# Design review: a nanobody against a chemoreceptor zinc-binding domain protein

The target is a chemoreceptor zinc-binding domain-containing protein from a Bryobacteraceae bacterium.

Target sequence: MDAKVMAKRSELVSMVRRAISSHIRWRAYAQGLVAGVPVTEDKLPVAHTECRFGKWYFGEGMSAFGHLQIFKDIQGPHETLHAVYAQIHELVSRQRLAEAEAKLAQLTAISRTLIEQLELLEAEVGSR

Starting nanobody, numbered sequentially along the chain: EVQLQASGGGLVQAGGSLRLSCAASGSNIIVPEMAWYRQSPGKERELVAKSYLGRTTYADSVKGRFTISNDAAKNTVDLQMNSLKPEDTAVYYCNAKLYRLVGGTLTRGDVWGQGTQVTVSS

Predicted starting complex, target first:
Amino acid sequence: MDAKVMAKRSELVSMVRRAISSHIRWRAYAQGLVAGVPVTEDKLPVAHTECRFGKWYFGEGMSAFGHLQIFKDIQGPHETLHAVYAQIHELVSRQRLAEAEAKLAQLTAISRTLIEQLELLEAEVGSR
Amino acid sequence: EVQLQASGGGLVQAGGSLRLSCAASGSNIIVPEMAWYRQSPGKERELVAKSYLGRTTYADSVKGRFTISNDAAKNTVDLQMNSLKPEDTAVYYCNAKLYRLVGGTLTRGDVWGQGTQVTVSS
């Protein structure tokens, strides 16, 4: 096993674990926002290409693992999570709280899907 | 099953206005992208306007005249068409790139409406 291949796999595992942790916290941030608890500036929506995971995913991650279907399957759920999170912020800013609350269910569902797919990717590449 | 319902086409004189509407119906769907395309006889279908992640994109031929707006809570997209020209005559199609959540599984969808005729007379 080439040392460069082992380093890329280790980086993927690290990025996946960080992504799971950070995107789980977004559920709590969105729940608080709908309940009237503002978020700090560093928790505002960003494009899916601009979060830490997104920068890696479309950069070095894609170069190393972009041929794997399990890797490609991450893009849709990740992008959609960012979109729904941004939609909740927009609805709350316009005082459309009932609609924002309905979006929380979508955020929870897509977050669960993303996390499951990230766990599958970690298992595929980080074999035991 | 997801369906797109479009409305608002018709006949209008040059310089006039029309508003097209499209709604994605279905349970447990997430719709990050909605767009309008058009097709004239003998030509390929072309993008007119797209709404994606809060960003709008317009074909050069319609910039400044057409405005796309999206309501994420209702999964609707509207196209306000002002200063219409005879070359805007086409069948207009709405499109949605979406996800369905069925039994905890997220499946990708690319869905098209039936199209609505817009005719601009000189």

All structures and outcomes described here are computed predictions, and none has been measured in an experiment.

## 1. I29W, G104E and L106A

In the starting nanobody, the backbone of CDR1 residue I29 hydrogen-bonds to target Q106. In CDR3, G104 grazes target T113 and E116, while L106 rests against target P77, I110 and T113.

The mutant ranks about the same, so the starting design remains the current lead. W29 keeps the backbone bond, E104 forms a salt bridge with target R112, and A106 touches target A109 while its backbone bonds to T113. The new contacts may offset the loss of leucine's bulk.

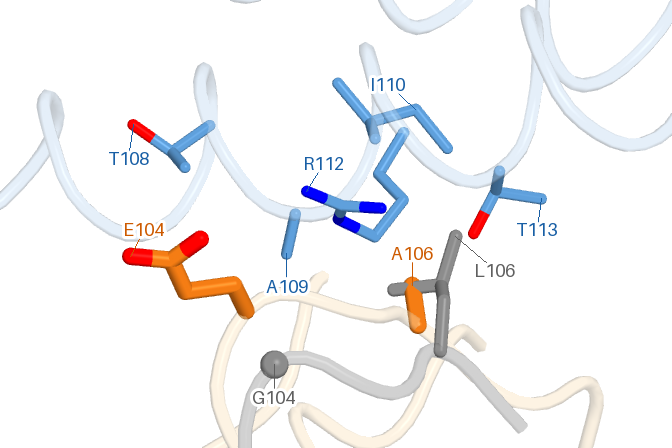
L106A and G104E near target A109, R112 and T113, with the old binder overlaid on the new pose (old side chains gray, new ones orange, target residues blue). These views use one predicted model apiece and draw its polar contacts as dashes; the text goes by what most predictions agree on, which may be fewer bonds.

## 2. I29V, L53R and Y99F

Binder I29 bonds through its backbone to target Q106, L53 in CDR2 lies against target E79 and A83, and Y99 in CDR3 covers target G76 and T80.

This combination ranks worse and has no reliable placement on the target. Adding charge at 53 or removing the hydroxyl at 99 could be responsible, but the effects cannot be separated.

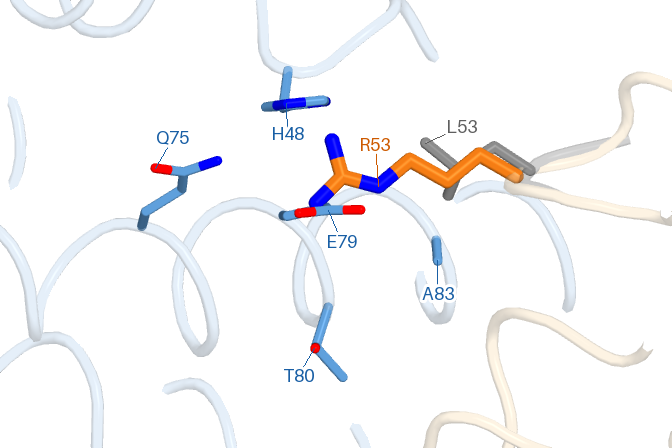
L53R overlaid on the earlier design's pose, near target H48, E79 and A83.

## 3. V31I, P32F and G54R

Neither V31 in CDR1 nor G54 in CDR2 has a consistent target contact, and P32 only brushes target T80.

The ranking is essentially unchanged, and the replacements are set aside. I31 and F32 find no steady partner, while R54 just reaches target A86 and E90. The larger side chains apparently add little to the interface.

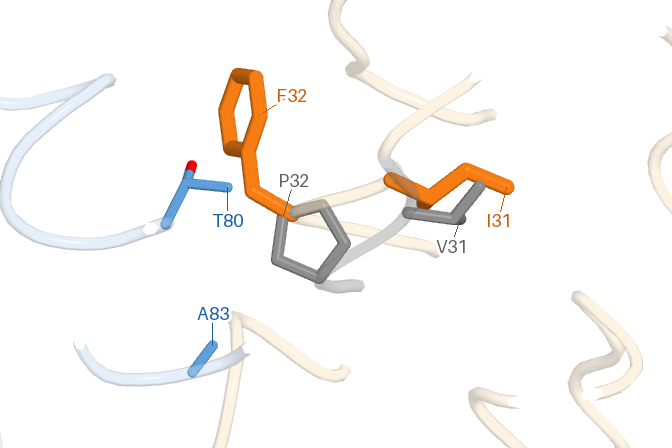
P32F and V31I beside target T80 and A83.

## 4. Y99N

Asparagine replaces the binder tyrosine that covers G76 and T80 on a target helix.

The mutant ranks worse than the current lead, and its pose is uncertain. A glycine leaves a shallow patch on a helix that a flat ring can cover, and a small amide probably cannot do the same job.

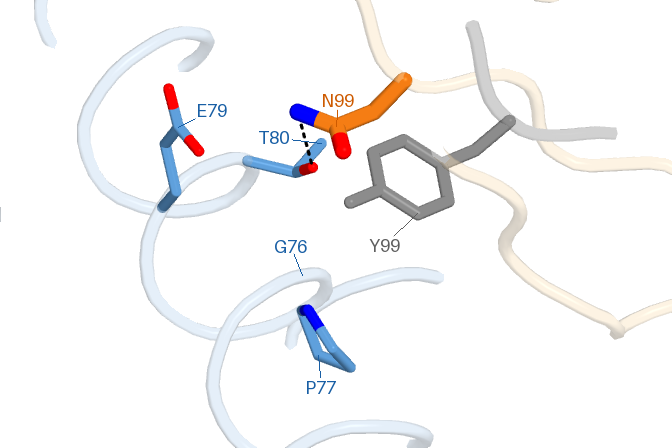
Y99N with target G76, P77, E79 and T80.

## 5. P32V

The CDR1 proline that lightly touches target T80 becomes valine.

This mutant ranks far better and becomes the current lead. V32 sits against target E79 and A83. Nearby, binder I30 reaches target I110, the V31 backbone bonds to target Q87, and L53 meets target A47. Valine likely supplies a compact nonpolar contact while freeing the loop from proline's backbone constraint. Removing proline may not be enough, since the mutant containing P32F shows no gain.

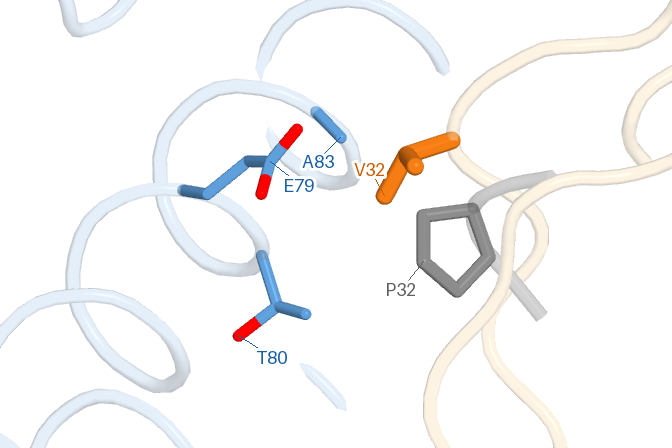
P32V next to target E79, T80 and A83.

## 6. L53M, Y99H and L106R

In the current lead, L53 touches target A47 and A83, and L106 touches target P77 and T80. Y99 lies across target G76, E79 and T80 and hydrogen-bonds to E79.

The result is a comparable ranking, and the current lead stays. M53 adds target H82 to leucine's partners, H99 contacts target P77, T80 and I110, and R106 moves to target T113. Histidine, another ring with a polar group, may be a workable substitute for tyrosine in this combination.

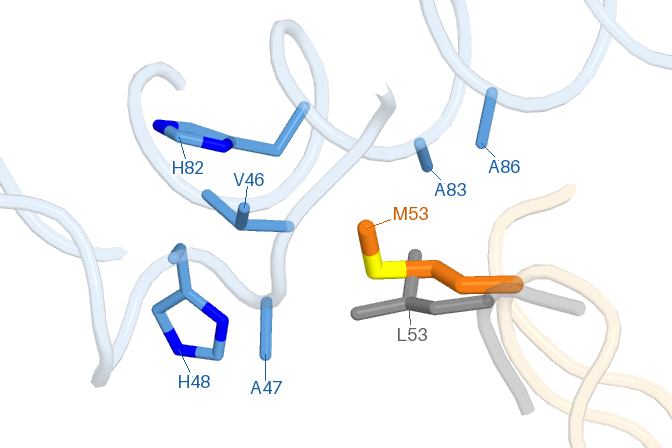
L53M among target A47, H48, H82 and A83.

## 7. Y99E and L106I

Both replacements are in CDR3, where Y99 engages target G76, E79 and T80, and L106 meets target P77 and T80.

The pair ranks far worse, with no dependable pose. A plausible cause is that glutamate removes the ring and brings negative charge toward target E79, although the isoleucine may contribute.

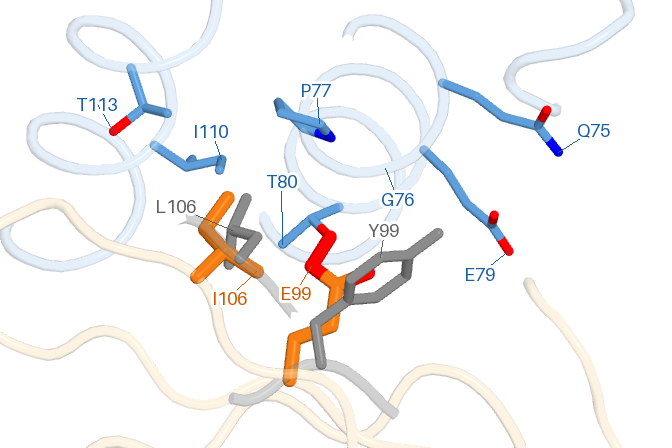
Y99E and L106I with target G76, P77, E79 and T80.

## 8. V31I, V32P and L98P

The binder's V31 backbone bonds to target Q87, and V32 contacts target E79 and A83. L98 in CDR3 has no regular partner on the target.

Ranking far worse, this mutant cannot be placed with confidence. Restoring proline at 32 presumably undoes the earlier gain, and another proline at 98 could distort the backbone beside binder Y99.

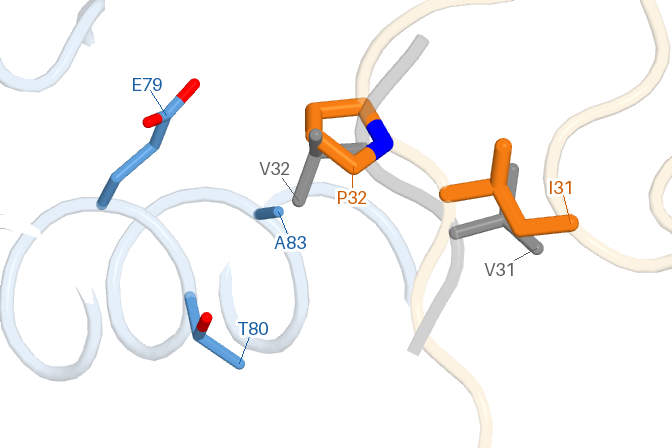
V32P and V31I near target E79, T80 and A83.

## 9. Y99L, L101I and L106I

Within CDR3, Y99 covers target G76, E79 and T80, L101 skims target A109, and L106 lies on target P77 and T80.

Together the replacements rank far worse. L99 still touches target E79 and T80 but loses the G76 contact and the hydrogen bond. I101 only grazes target I110, and I106 shifts to target G76 and P77. Binder I29 also loses its bond to target Q106. Nonpolar character alone seems insufficient for this loop.

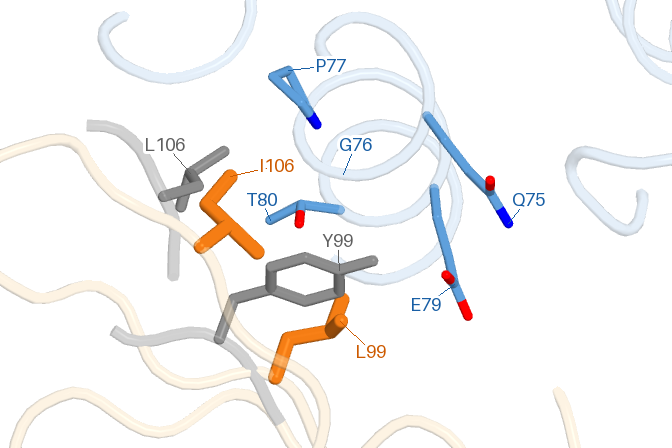
Y99L and L106I alongside target G76, P77, E79 and T80.

## 10. G104N and L106M

Binder G104 makes only slight contact with target T113, while L106 rests on target P77 and T80.

The mutant ranks better, and both replacements carry forward. N104 lies against target T113 and hydrogen-bonds to it and to E116. M106 keeps leucine's partners and adds target G76. The amide appears to suit this polar patch, and flexible methionine may follow the helix surface more closely, but neither replacement is tested alone.

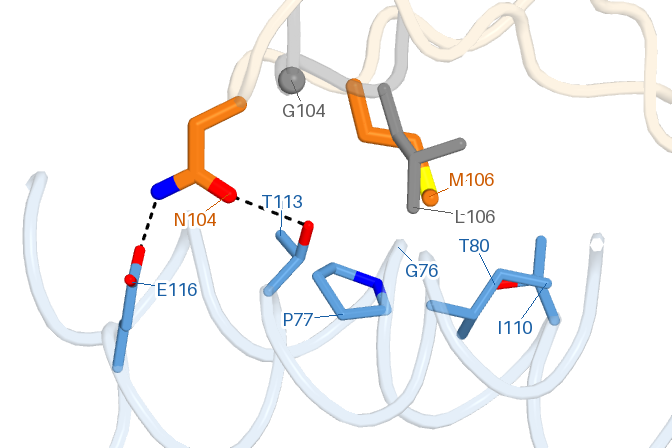
L106M and G104N with target G76, P77, T80, T113 and E116.

## 11. Y52K, Y99A and L101F

Y52 in CDR2 hydrogen-bonds to target H48 and E79. Binder Y99 also bonds to E79 while covering target G76 and T80, and L101 touches target A109.

Against the current lead, this ranks far worse. K52 forms a salt bridge with target E79 and F101 contacts target A109 and I110, but A99 retains only target T80, and binder N104 loses its hydrogen bonds. The new charge pair probably cannot compensate for the missing tyrosines and the loosened CDR3.

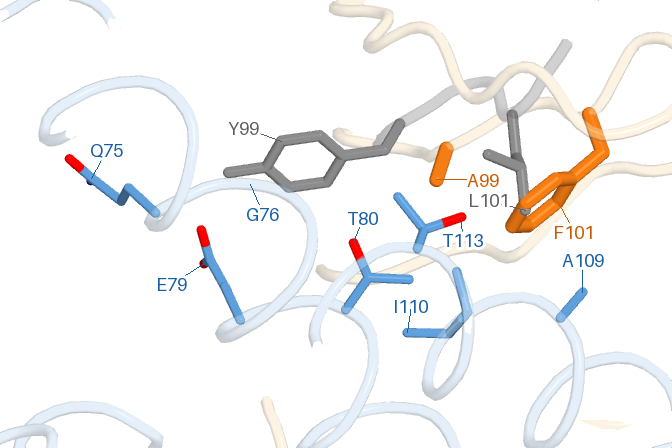
Y99A and L101F near target G76, E79, T80, A109 and I110.

## 12. I29L, G54L and L98Y

Binder I29 makes its backbone bond to target Q106, whereas G54 and L98 have no lasting contact with the target.

This set ranks better and becomes the current lead. L29 preserves the bond, Y98 still has no steady partner, and L54 reaches P45 and V46 in a target loop. Binder L101 gains target I110, though V32 and L53 lose target A83. Leucine on the nonpolar loop patch is the most apparent explanation, but its share of the gain is not isolated.

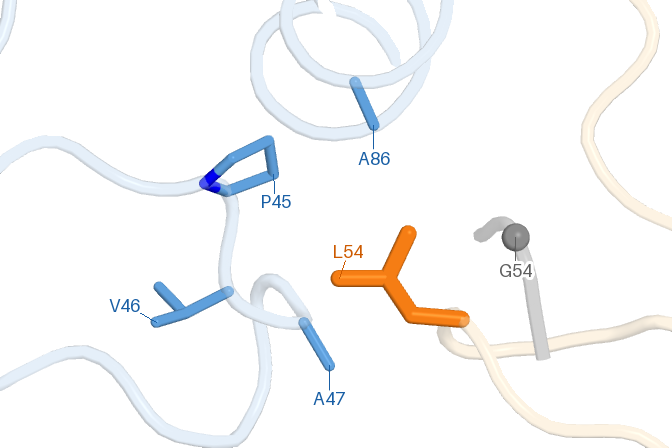
G54L beside target P45, V46, A47 and A86.

## 13. L54D, N104H and M106V

Binder L54 contacts target P45 and V46, N104 bonds to target E116, and M106 spans target G76, P77 and T80.

The mutant ranks far worse. D54 leaves the loop patch and sits near the like charge of target E90. H104 keeps the bond to E116, while V106 touches target P77 and T113. Repulsion at 54 and shorter reach at 106 are both plausible costs.

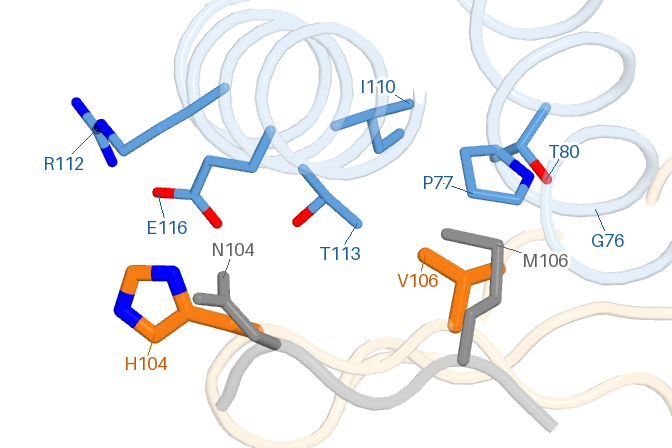
M106V and N104H with target P77, T80, T113 and E116.

## 14. L53I

The CDR2 leucine resting on target A47 changes to its isomer, isoleucine.

The ranking holds level, so leucine stays. I53 contacts target A83 instead, and binder N104 settles against target T113. Exchanging one small nonpolar contact for another seems to cost little.

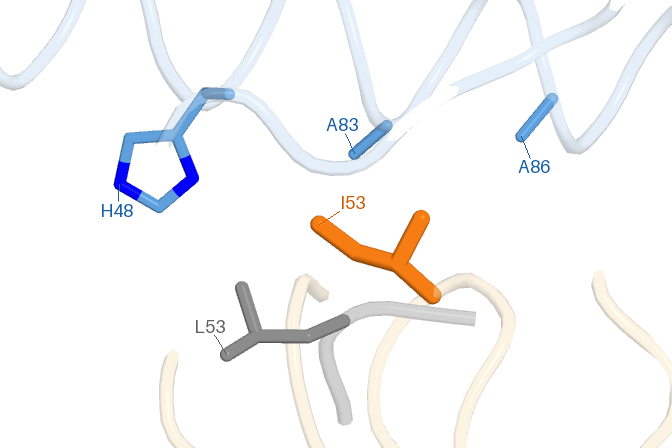
L53I near target H48, A83 and A86, with the old binder overlaid on the new pose.

## 15. L101I

The same isomer exchange is made in CDR3, where L101 now lies against target A109, I110 and T113.

Here the mutant ranks worse. I101 has no stable contact, and the bonds from binder L29 to target Q106 and from N104 to target E116 disappear. Branching closer to the backbone may keep the side chain from reaching this helix.

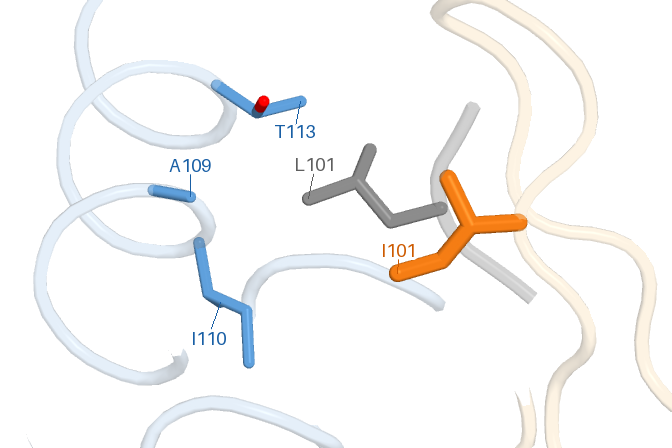
L101I with target A109, I110 and T113.

## 16. V31H

Histidine replaces the CDR1 valine whose backbone bonds to target Q87.

This single replacement ranks far worse. H31 scarcely reaches Q87, and backbone bonds from binder L29 to target Q106 and from framework A72 to target K103 are lost too. Valine probably helps position the loop, so its side chain matters even though the contact is through the backbone.

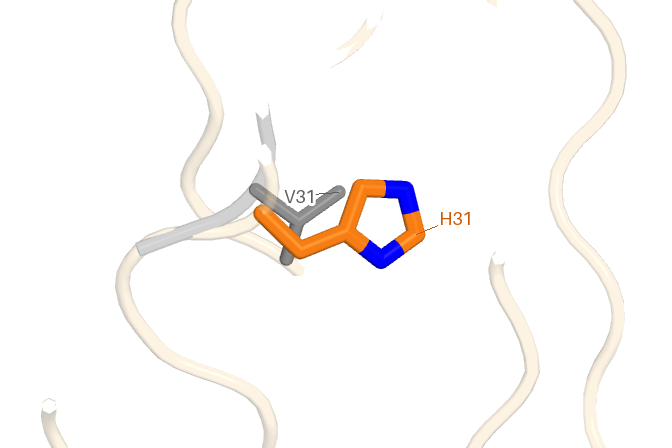
V31H, with no target residue close enough to be drawn.

## 17. Y99P

Proline replaces binder Y99, which covers target G76, E79 and T80 and hydrogen-bonds to E79.

The mutant ranks far worse than the current lead. P99 touches only target T80, binder L101 loses target A109 and I110, and N104 loses its bond to target E116. Removing the ring while constraining the backbone likely disturbs much of CDR3.

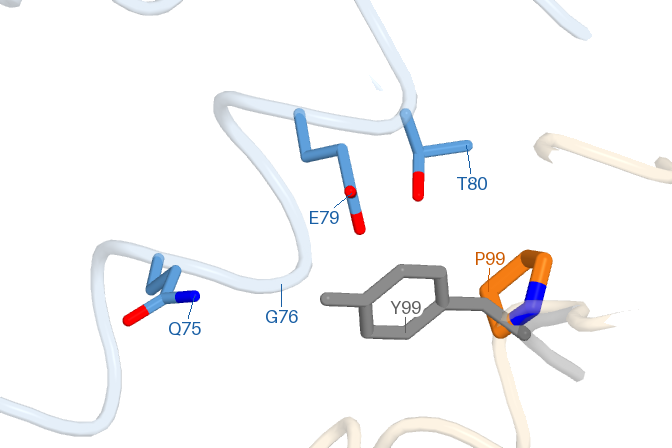
Y99P beside target Q75, G76, E79 and T80.

## 18. I30Y, Y99W and R108L

Binder I30 contacts target T80, Q106 and I110. In CDR3, Y99 covers target G76, E79 and T80, and R108 forms a salt bridge with E79.

This combination ranks far worse. Y30 keeps the same partners, and W99 retains the hydrogen bond to target E79 but trades T80 for Q75. L108 has no steady contact, and binder L29 loses its bond to target Q106. The missing salt bridge, displacement by the larger rings, or both could explain the drop.

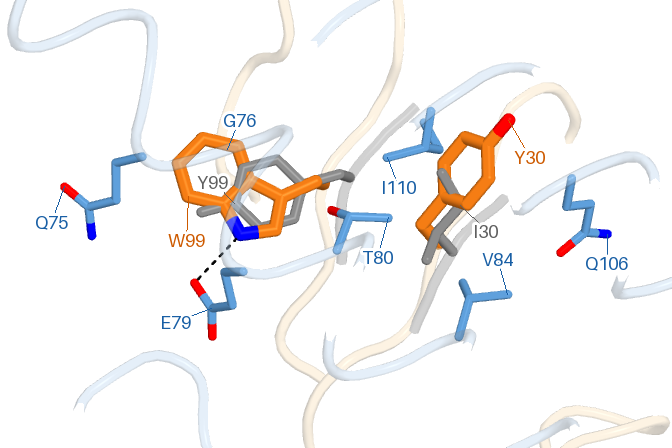
Y99W and I30Y with target Q75, E79, T80, Q106 and I110.

## The final design

Mutant 12 is the best overall, carrying I29L, P32V, G54L, L98Y, G104N and L106M. It ranks far better than the start, and its interface is predicted with confidence.

Final sequence: EVQLQASGGGLVQAGGSLRLSCAASGSNLIVVEMAWYRQSPGKERELVAKSYLLRTTYADSVKGRFTISNDAAKNTVDLQMNSLKPEDTAVYYCNAKYYRLVGNTMTRGDVWGQGTQVTVSS

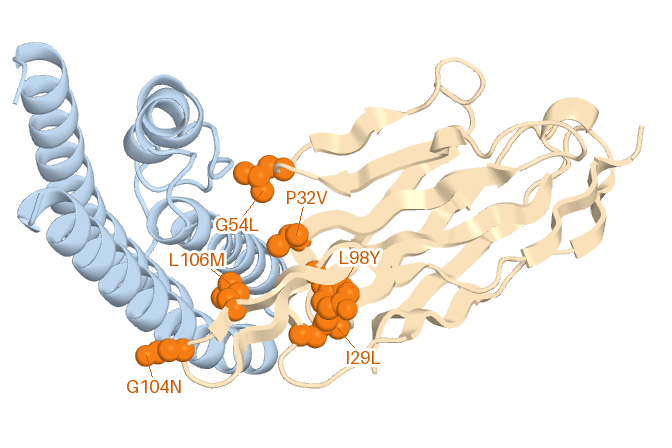
The final complex, with the target pale blue, the binder pale orange and side chains that differ from the start as orange spheres.

## What this target wants from a binder

The predictions favor an interface centered on the target helix around G76, E79 and T80. Binder Y99 covers this patch and joins Y52 and R108 in polar contacts with E79. A moderately sized ring with a polar group appears to suit position 99, since only the histidine-containing mutant holds level when tyrosine is replaced. Compact, nonpolar valine at 32 gives the clearest individual gain.

Around this center, the favored design places nonpolar side chains on nonpolar surfaces: I30 and L101 on target I110, M106 on target P77, and L53 and L54 on the target loop from P45 to A47. Polar N104 bonds to target E116, and framework D71 pairs with target R96. The backbones of binder L29, V31 and A72 bond to target Q106, Q87 and K103, respectively. Support for L54, N104 and M106 comes only from combined replacements.

The predictions argue against proline at binder positions 32 and 99, asparagine at 99, histidine at 31 and isoleucine at 101. With less certainty, they also disfavor acidic residues at 54 or 99, near target E90 and E79, and giving up the salt bridge from binder R108.